# Mutating a Nanobody Against Thioredoxin-Dependent Peroxiredoxin

The target is thioredoxin-dependent peroxiredoxin from leotiomyceta, possibly one domain of the full protein.

Target sequence: MEAVAGDDTSGVGNKTGDAVDLAGFGGEVETHDGKKVTLKQLVEESEAGVVLFTYPKASTPGCTTQACLFRDGYTSLTTTGLSIYGLSSDSPKANTTFATKQKLSYTLLCDPSSTLIKAIGMQKTPKGTKRGVFVIGKDGKVLAAEAGGPQATVDIVKGVVDGMAGGKGAAGVDAAEGKKEAEVAGEVADTAATLDKTDE

Starting nanobody, numbered sequentially along the chain: QVQLQESGGGLVQPGGSLRLSCAASGDISSIRVMGWYRQSPGKQRELVATILRSGFAHHVYSVKGRFTISRENAKNAWYLQMNSLKPEDTGVYYCHAFLSGRRESWGQGTQVTVSS

Folding the sequences together gives this model.
Amino acid sequence: MEAVAGDDTSGVGNKTGDAVDLAGFGGEVETHDGKKVTLKQLVEESEAGVVLFTYPKASTPGCTTQACLFRDGYTSLTTTGLSIYGLSSDSPKANTTFATKQKLSYTLLCDPSSTLIKAIGMQKTPKGTKRGVFVIGKDGKVLAAEAGGPQATVDIVKGVVDGMAGGKGAAGVDAAEGKKEAEVAGEVADTAATLDKTDE
Amino acid sequence: QVQLQESGGGLVQPGGSLRLSCAASGDISSIRVMGWYRQSPGKQRELVATILRSGFAHHVYSVKGRFTISRENAKNAWYLQMNSLKPEDTGVYYCHAFLSGRRESWGQGTQVTVSS
Repeated sequence: MEAVAGDDTSGVGNKTGDAVDLAGFGGEVETHDGKKVTLKQLVEESEAGVVLFTYPKASTPGCTTQACLFRDGYTSLTTTGLSIYGLSSDSPKANTTFATKQKLSYTLLCDPSSTLIKAIGMQKTPKGTKRGVFVIGKDGKVLAAEAGGPQATVDIVKGVVDGMAGGKGAAGVDAAEGKKEAEVAGEVADTAATLDKTDE
Repeated sequence: QVQLQESGGGLVQPGGSLRLSCAASGDISSIRVMGWYRQSPGKQRELVATILRSGFAHHVYSVKGRFTISRENAKNAWYLQMNSLKPEDTGVYYCHAFLSGRRESWGQGTQVTVSS
């Protein structure tokens, strides 16, 4: 019965443009090193927002390709202050093995109950996790939410970073850092855009 | 143009500490992200830590809790404090600047050797 329980994850917050109330959204997940976290906490800790890339199963070829693309592009994808996390239903042990073997530069989130995976629209029916990417800003607005192949998920984040660099700036950047260092480095290496005018 | 010069490498026993320094000169205002990378023989150069102009820092998981990237604005210097060093941390450590205009600058590298 879909009207049961008041589950705030029933289809809201899984599409580009949605405004998400992060309280309770996606439930609690675990970092691959065993720390319990929520998406709300991760957004609060970020400078400009959070990227969650999703994958069906750690240490498989497609998931390895995707994770390595995010690893290799880490600096350019985070110039505007986005924080990148991997997300799957794998155990902390399996994701730790994956991160260690592939020398990943970011944390993997473990969601065996798929509460966050479902909330962001990446759960397969009847079972499993889609490969995709979900990007959310400091203000709770969904900047991207799409399924796709390994390269496509990276390209989507590049597009979000381009939009942030294109003169809008990162929403909530000043609030995120709470300091005067609001130098949004909206540099996008893959677009050849120059940032001569961004800040000194 | 930005020039980067690392220092502070050396030989240290497992469990020991080192502090790497990176001095930057030239067009400092063009630096968007500073980072430390390392390369073991026969392996790819890998990211260790980054710090944005805002001071927001990121450390890769393998060094989290042991290494700390920091900056000293008055000296145009960045540091990597390395504690609880392991033999697996052995390698050449490079200071890296990601600059405006999609340019990058690398230091020459400083050797860190962790062995008994």

Structures and outcomes alike were computed by a structure prediction model, and no experiment has confirmed any of them.

## Position 52 and its neighbours in the second and third loops

The first mutant combined Leu52Pro with Arg102Leu. It was compared with the starting nanobody, the first holder of the title "the reference", meaning the best design so far. Leu52, in the second binding loop (CDR2), made only light contact with the target's Glu47, Thr78 and Gly81. Arg102, in the third loop (CDR3), had no lasting contact with the target. As a variant of the reference, the double mutant was predicted to be a much weaker binder, and the reference stayed in place. The model could not place it reliably, so no new contacts can be described. Proline restricts the backbone, which may have disturbed the second loop, but the two mutations were not separated.

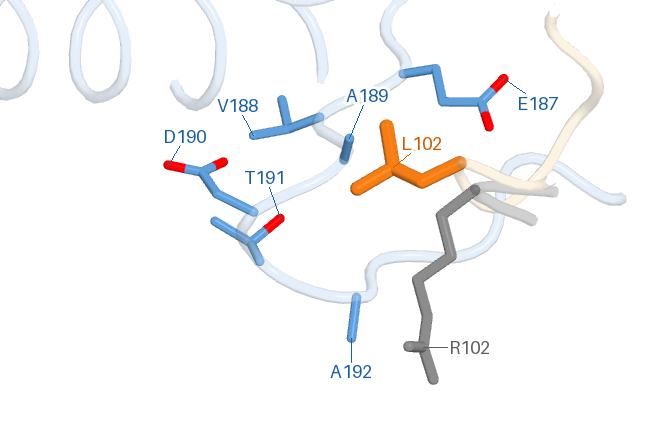
Arg102Leu, with the old side chain in gray, the new one in orange and target residues, including Glu187, Val188 and Asp190, in blue. Dashes in these pictures mark polar contacts in a single prediction; the text follows the consensus of the predictions, so the two can differ.

The next mutant carried Ser54Ile and Arg102Ser. Ser54, also in the second loop, hydrogen-bonded to the target's Glu47, while Arg102 again had no settled partner. The interface after these mutations was plausibly far less stable, according to the prediction, and the reference was kept. No dependable placement emerged. Isoleucine cannot hydrogen-bond through its side chain, so losing the link to the acidic Glu47 is a likely contributor, though Arg102Ser may also have mattered.

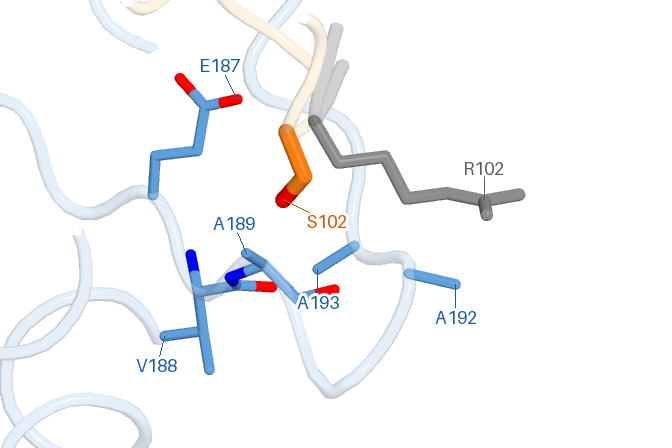
Arg102Ser, with the target's Glu187, Val188, Ala189, Ala192 and Ala193.

Leu52Ile and Arg102Asn came next. In the reference, Leu52 lightly touched the target's Glu47, Thr78 and Gly81, and Arg102 touched nothing consistently. Bearing both substitutions, the binder was predicted to bind the target more strongly, a plain improvement, and this mutant became the new reference. The binder shifted on the target. Ile52 now lay lightly against Thr78, Thr79, Thr80 and Gly81, while Asn102 still lacked a steady contact. The branched isoleucine may suit this threonine-rich stretch better, but Arg102Asn could have contributed as well.

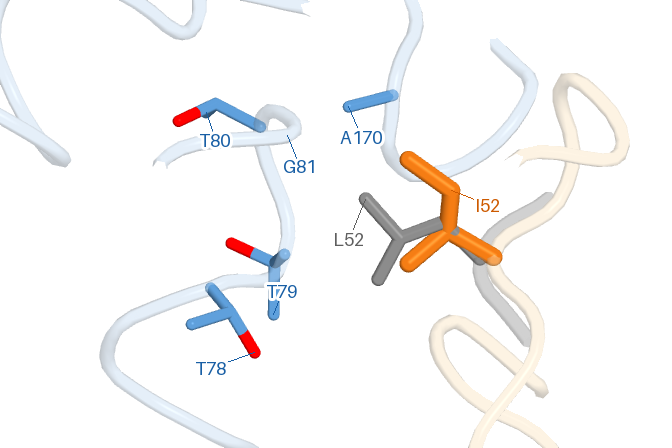
Leu52Ile, with the target's Thr78, Thr79, Thr80, Gly81 and Ala170.

From this new reference, one mutant paired Ile52His with Phe98Leu. Ile52 had its light contacts with the target's Thr78 to Gly81. Phe98, in the third loop, rested its aromatic ring against Ser76 and Thr79. With both mutations present, the binder's hold on the target was expected to loosen greatly, and the reference stood. The model gave no trustworthy arrangement. The mutations replaced a greasy side chain with a polar one and an aromatic ring with a smaller group, so either could have cost useful nonpolar contact.

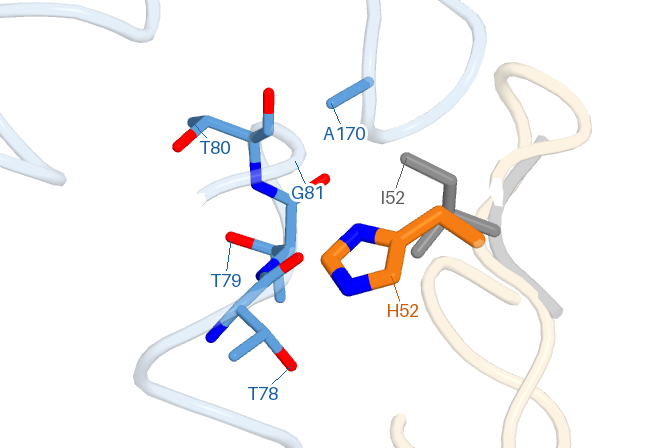
Ile52His, with the target's Thr78, Thr79, Thr80, Gly81 and Ala170.

## Positions 56 and 58 of the second loop

Phe56Leu and His58Ile were introduced together. Phe56, in the second loop, lay against the target's Ser46 and Glu47. His58, farther along the same loop, hydrogen-bonded to Tyr74, stacked up against that residue, and used its side chain to hydrogen-bond to the backbone of Ser105. For Phe56Leu with His58Ile, predicted binding worsened greatly, so the reference was retained. The new contacts could not be modelled with confidence. Isoleucine can make neither of histidine's side-chain hydrogen bonds, a probable weakness, although the loss of the ring at 56 was tested at the same time.

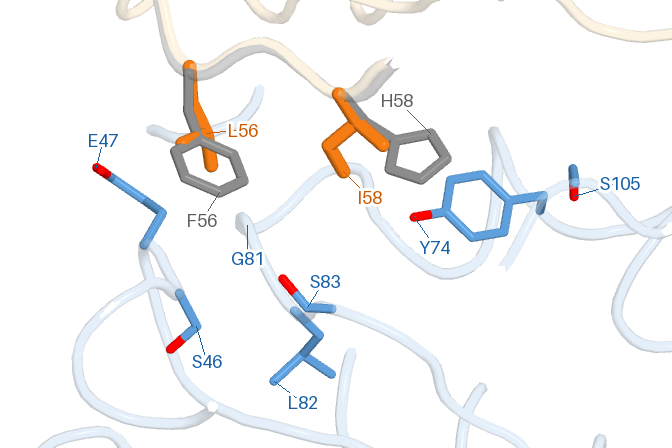
Phe56Leu and His58Ile, with target residues including Ser46, Glu47, Tyr74 and Ser105.

Another mutant changed Ser54 to histidine and His58 to arginine. Ser54 hydrogen-bonded to the target's Glu47, and His58 held Tyr74 and the backbone of Ser105. With Ser54His and His58Arg introduced, the computed affinity of the binder for the target fell sharply, and the reference was unchanged. The binding arrangement was left unresolved. Both replacements are polar but bulkier than the originals, so polarity alone was apparently not enough; size may have been the problem at one position or both.

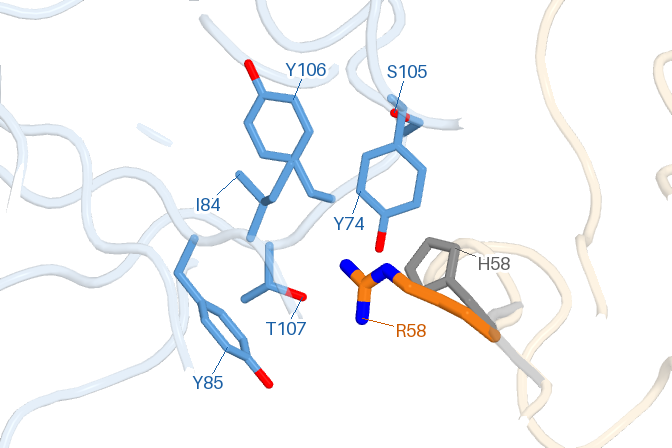
His58Arg, with target residues including Tyr74, Ser105 and Tyr106.

Phe56Leu then appeared with Arg103Lys. Phe56 covered the target's Ser46 and Glu47, whereas Arg103, in the third loop, had no persistent target partner. As a variant of the reference, this mutant was predicted to be a far weaker binder and was not carried forward. Its placement was too uncertain to read contacts from. Since Arg103Lys preserves the positive charge, the loss of the aromatic ring at 56 is the likelier cause, but that remains an inference.

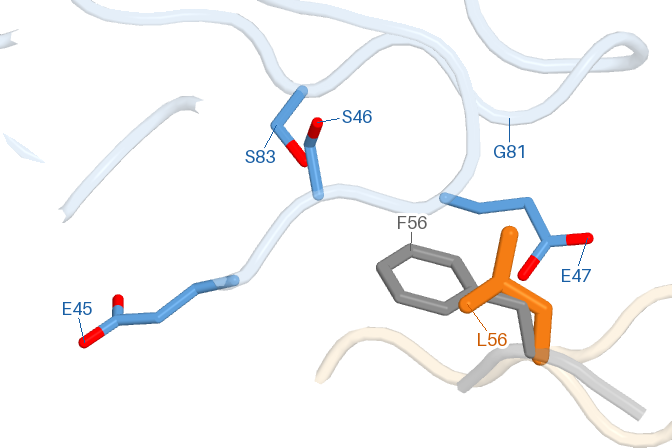
Phe56Leu, with the target's Glu45, Ser46, Glu47, Gly81 and Ser83.

A further mutant joined Asp27Val to Phe56Tyr. Asp27, in the first loop (CDR1), did not engage the target; Phe56 touched Ser46 and Glu47. The interface after these mutations was plausibly much less stable in the model's estimate, and the reference remained. Here the binder moved. Tyr56 kept Glu47 but lost Ser46, Val27 still contacted nothing, and the binder's Arg32 newly leaned on the target's Thr79. Tyrosine retains the ring but adds a polar hydroxyl, which may fit less well. The modest change in contacts does not account for so large a predicted loss.

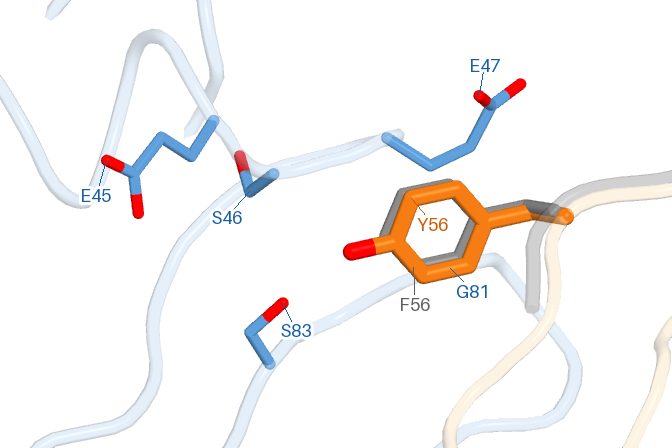
Phe56Tyr, with the target's Glu45, Ser46, Glu47, Gly81 and Ser83.

## The second loop and the tip of the third

Ile52Asn was combined with Gly101Phe. Ile52 made its light contacts with the target's Thr78, Thr79, Thr80 and Gly81, and Gly101, in the third loop, had none that lasted. Bearing both substitutions, the binder was predicted to bind the target much less strongly, leaving the reference as it was. The binder again shifted. Asn52 gained a hydrogen bond to Glu47, and Phe101 settled against Glu181. New contacts therefore did not guarantee a better prediction. One plausible reason is that a large nonpolar ring gains little beside a charged glutamate.

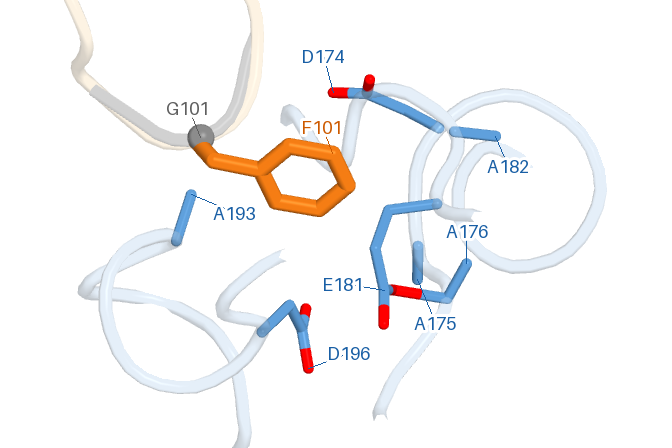
Gly101Phe, with target residues including Asp174, Glu181 and Asp196.

Arg53Asn and His58Leu followed. Arg53, in the second loop, grazed the target's Val173, while His58 made its contacts with Tyr74 and the backbone of Ser105. With these mutations present, the binder's hold on the target was expected to loosen severely, and the reference was kept. The model offered no reliable set of new contacts. Leucine, like isoleucine earlier, cannot replace histidine's hydrogen bonds, which probably mattered more than the slight contact at 53.

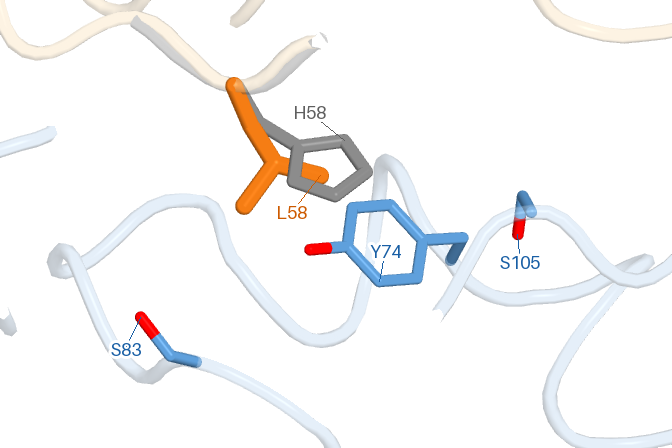
His58Leu, with the target's Tyr74, Ser83 and Ser105.

The next mutant carried Phe56Asn and Gly101Phe. Phe56 rested on the target's Ser46 and Glu47; Gly101 had no stable contact. For this pair, predicted binding worsened greatly, and the reference held its place. Neither new side chain could be positioned with confidence. Asparagine is small and polar, so it would be expected to lose the broad nonpolar surface of phenylalanine, but the bulky addition at 101 is an equally open explanation.

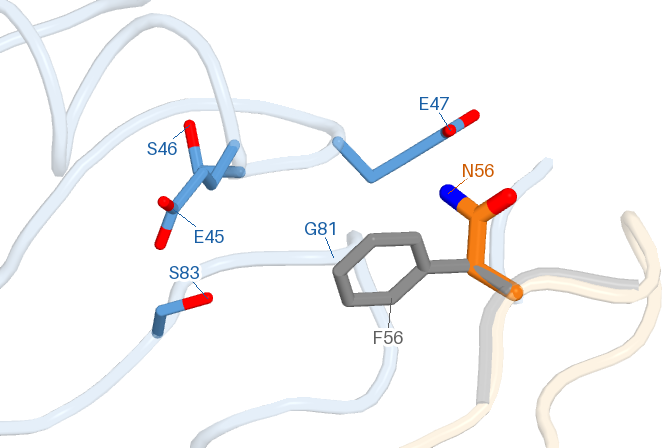
Phe56Asn, with the target's Glu45, Ser46, Glu47, Gly81 and Ser83.

Arg53Lys was then tried with Ser100Tyr. Arg53 brushed the target's Val173, and Ser100, in the third loop, met nothing consistently. With both mutations introduced, the predicted affinity of the binder for the target dropped sharply, and the reference did not change. The predicted arrangement was again unreliable. Lysine keeps arginine's charge, so the much larger side chain at 100 is the more suspect change, though the contacts do not settle it.

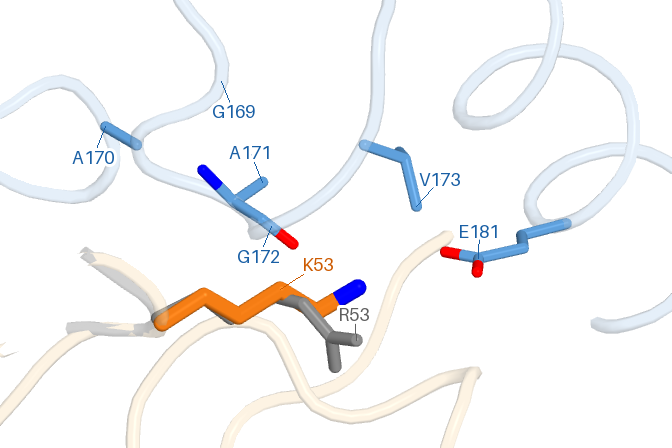
Arg53Lys, with target residues including Ala170, Val173 and Glu181.

## The first loop alongside the second

Ser29Asp and Ile52Val were made together. Ser29, in the first loop, had no lasting target contact, while Ile52 lightly touched the target's Thr78, Thr79, Thr80 and Gly81. As a variant of the reference, this mutant was predicted to be a much weaker binder and was set aside. No firm placement was obtained. Valine is only slightly smaller than isoleucine and just as nonpolar, so the size of the drop is not explained by the contacts; the new negative charge at 29 may have played a part.

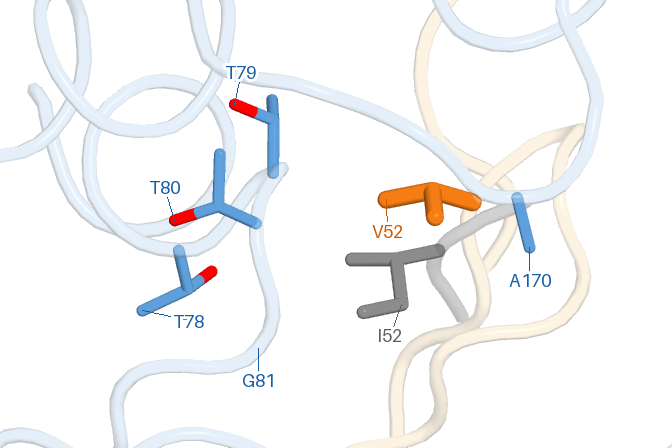
Ile52Val, with the target's Thr78, Thr79, Thr80, Gly81 and Ala170.

Arg32Phe was paired with Phe56Trp. Arg32, in the first loop, had no settled contact in the reference, and Phe56 lay on the target's Ser46 and Glu47. The interface after these mutations was plausibly far less stable, on the model's evidence, so the reference persisted. The new side chains had no dependable position. Tryptophan is aromatic but larger than phenylalanine, and may be too big for the site. The second bulky ring, at 32, confounds that reading.

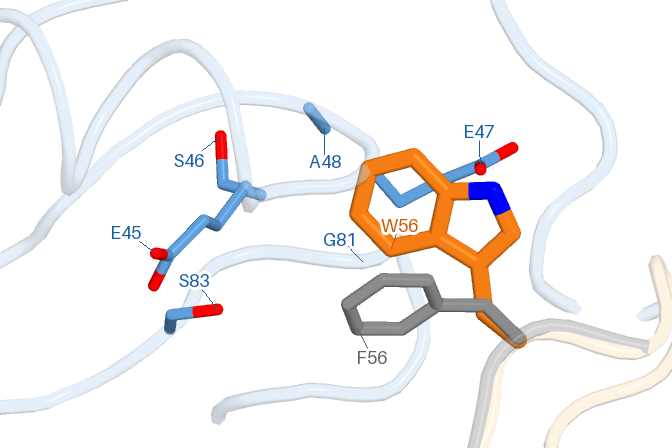
Phe56Trp, with target residues including Ser46, Glu47 and Ala48.

Phe56Leu returned, this time with Glu104Ile. Phe56 contacted the target's Ser46 and Glu47, and Glu104, in the third loop, was without a steady partner. Bearing both substitutions, the binder was predicted to bind the target far less strongly, and the reference was retained. Its contacts could not be resolved. This was the third different partner for Phe56Leu, and a large predicted loss came each time, which strengthens the inference that leucine is a poor stand-in for the ring without proving it.

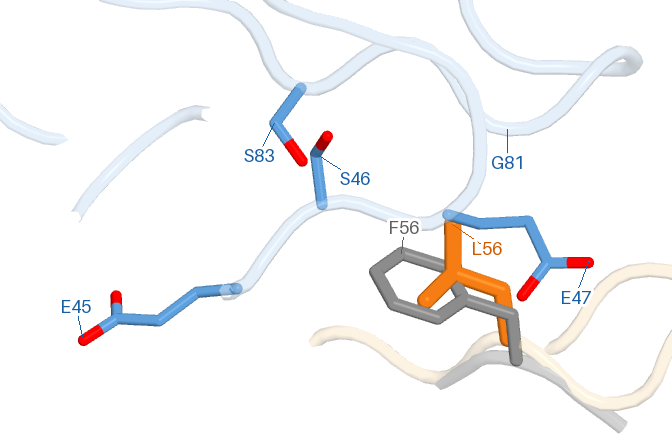
Phe56Leu, with the target's Glu45, Ser46, Glu47, Gly81 and Ser83.

## The first loop

Ser30Gly and Ile31Pro altered two neighbours in the first loop. Neither Ser30 nor Ile31 had a consistent contact with the target. With both present, the binder's hold on the target was expected to loosen greatly, and the reference stayed. The model found no convincing placement. Glycine frees the backbone and proline restrains it, so a changed loop shape is a reasonable suspicion, particularly as no direct contact was there to lose.

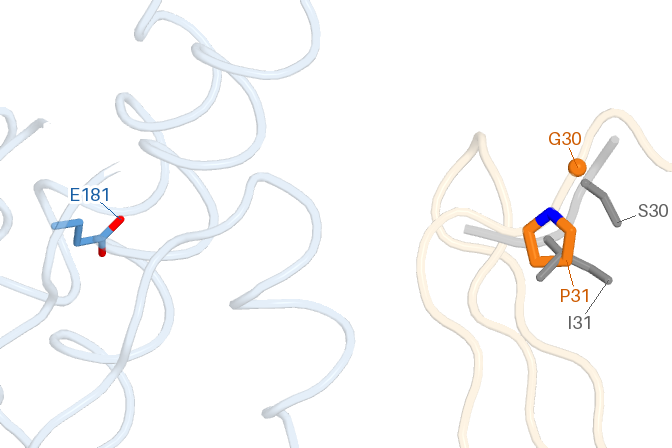
Ser30Gly and Ile31Pro, with the target's Glu181.

Val33Asp was joined with Ser54Asn. Val33, in the first loop, nestled against the target's Thr75 and Thr79, and Ser54 hydrogen-bonded to Glu47. For this pair, predicted binding worsened greatly, so the reference was unchanged. Replacement contacts could not be assigned. Aspartate puts a negative charge where a nonpolar side chain had been, a likely penalty. Asparagine stays polar but is larger than serine, and its share of the loss is unknown.

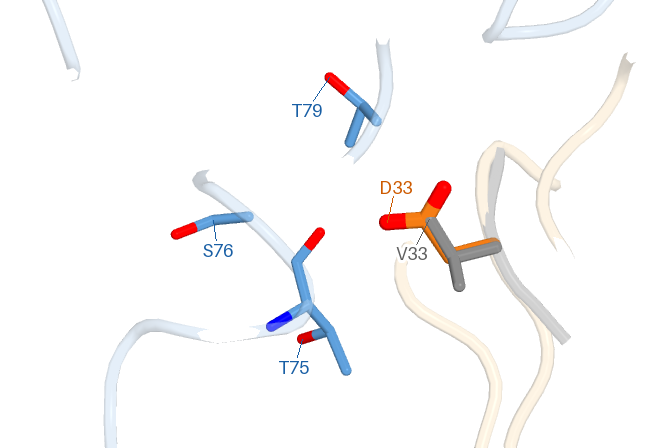
Val33Asp, with the target's Thr75, Ser76 and Thr79.

Arg32Leu and Val33Ala changed adjacent residues. Arg32 had no lasting target contact, and Val33 rested on the target's Thr75 and Thr79. With both mutations introduced, the predicted affinity of the binder for the target rose, a plain gain, and this mutant became the reference. The binder shifted once more. Leu32 now covered Thr79, Ala33 kept only slight contact with Thr75 and Thr79, and the binder's Thr50 newly met Thr75. A nonpolar side chain at 32 beside a smaller one at 33 may allow a closer fit, but the two effects cannot be divided.

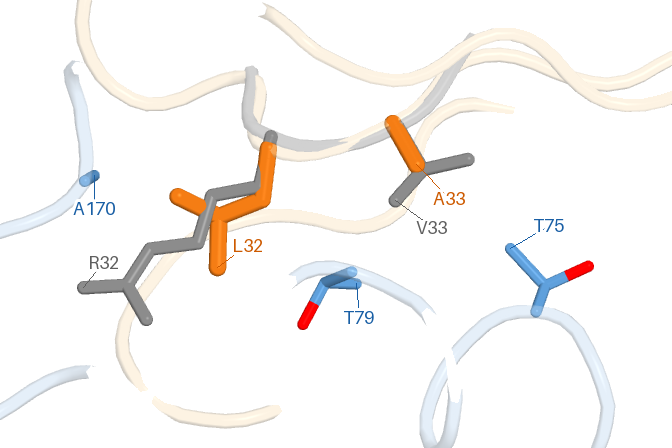
Arg32Leu and Val33Ala, with the target's Thr75, Thr79 and Ala170.

That mutant was the best design overall. It carries Arg32Leu, Val33Ala, Leu52Ile and Arg102Asn, and its predicted improvement over the starting nanobody is large.

Final nanobody: QVQLQESGGGLVQPGGSLRLSCAASGDISSILAMGWYRQSPGKQRELVATIIRSGFAHHVYSVKGRFTISRENAKNAWYLQMNSLKPEDTGVYYCHAFLSGNRESWGQGTQVTVSS

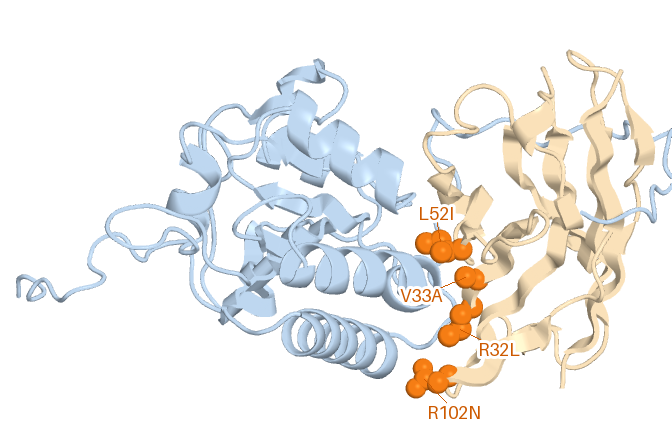
The whole final complex, with the target in pale blue, the binder in pale orange and the side chains that differ from the start as orange spheres.

## What this target wants from a binder

The predictions favor a binder that sets compact nonpolar side chains against the target's threonine-rich stretch. In the final model, Leu32, Ile52 and Phe98 all meet Thr79, while Thr50 meets Thr75. At position 52, isoleucine is favored: proline, histidine, asparagine and valine all came with large predicted losses, though each had a partner mutation. At 33, alanine was part of a gain and aspartate part of a loss, so a small, uncharged residue looks safest.

Position 56 appears to need phenylalanine itself, lying over the target's Ser46 and Glu47. Leucine, asparagine, tyrosine and tryptophan all accompanied worse predictions. At 58, histidine is favored for its combined contacts with Tyr74 and the backbone of Ser105; isoleucine, leucine and arginine all fared badly in combination. Serine at 54 is best kept too, since isoleucine, histidine and asparagine each appeared in losing pairs.

In the framework, Tyr37 hydrogen-bonds to the target's Thr75, and Leu47 covers Tyr74 and Ser105. Neither was varied, so keeping them is prudent rather than proven. Lys43 sits near the target's Lys103, an unfavorable pairing of like charges that was also never tested.

The predictions also advise against adding bulk at 100 or 101, or proline in the first loop or at 52, even where the original residue touches little. Every mutant carried two mutations, so these are preferences to test one at a time, not settled rules.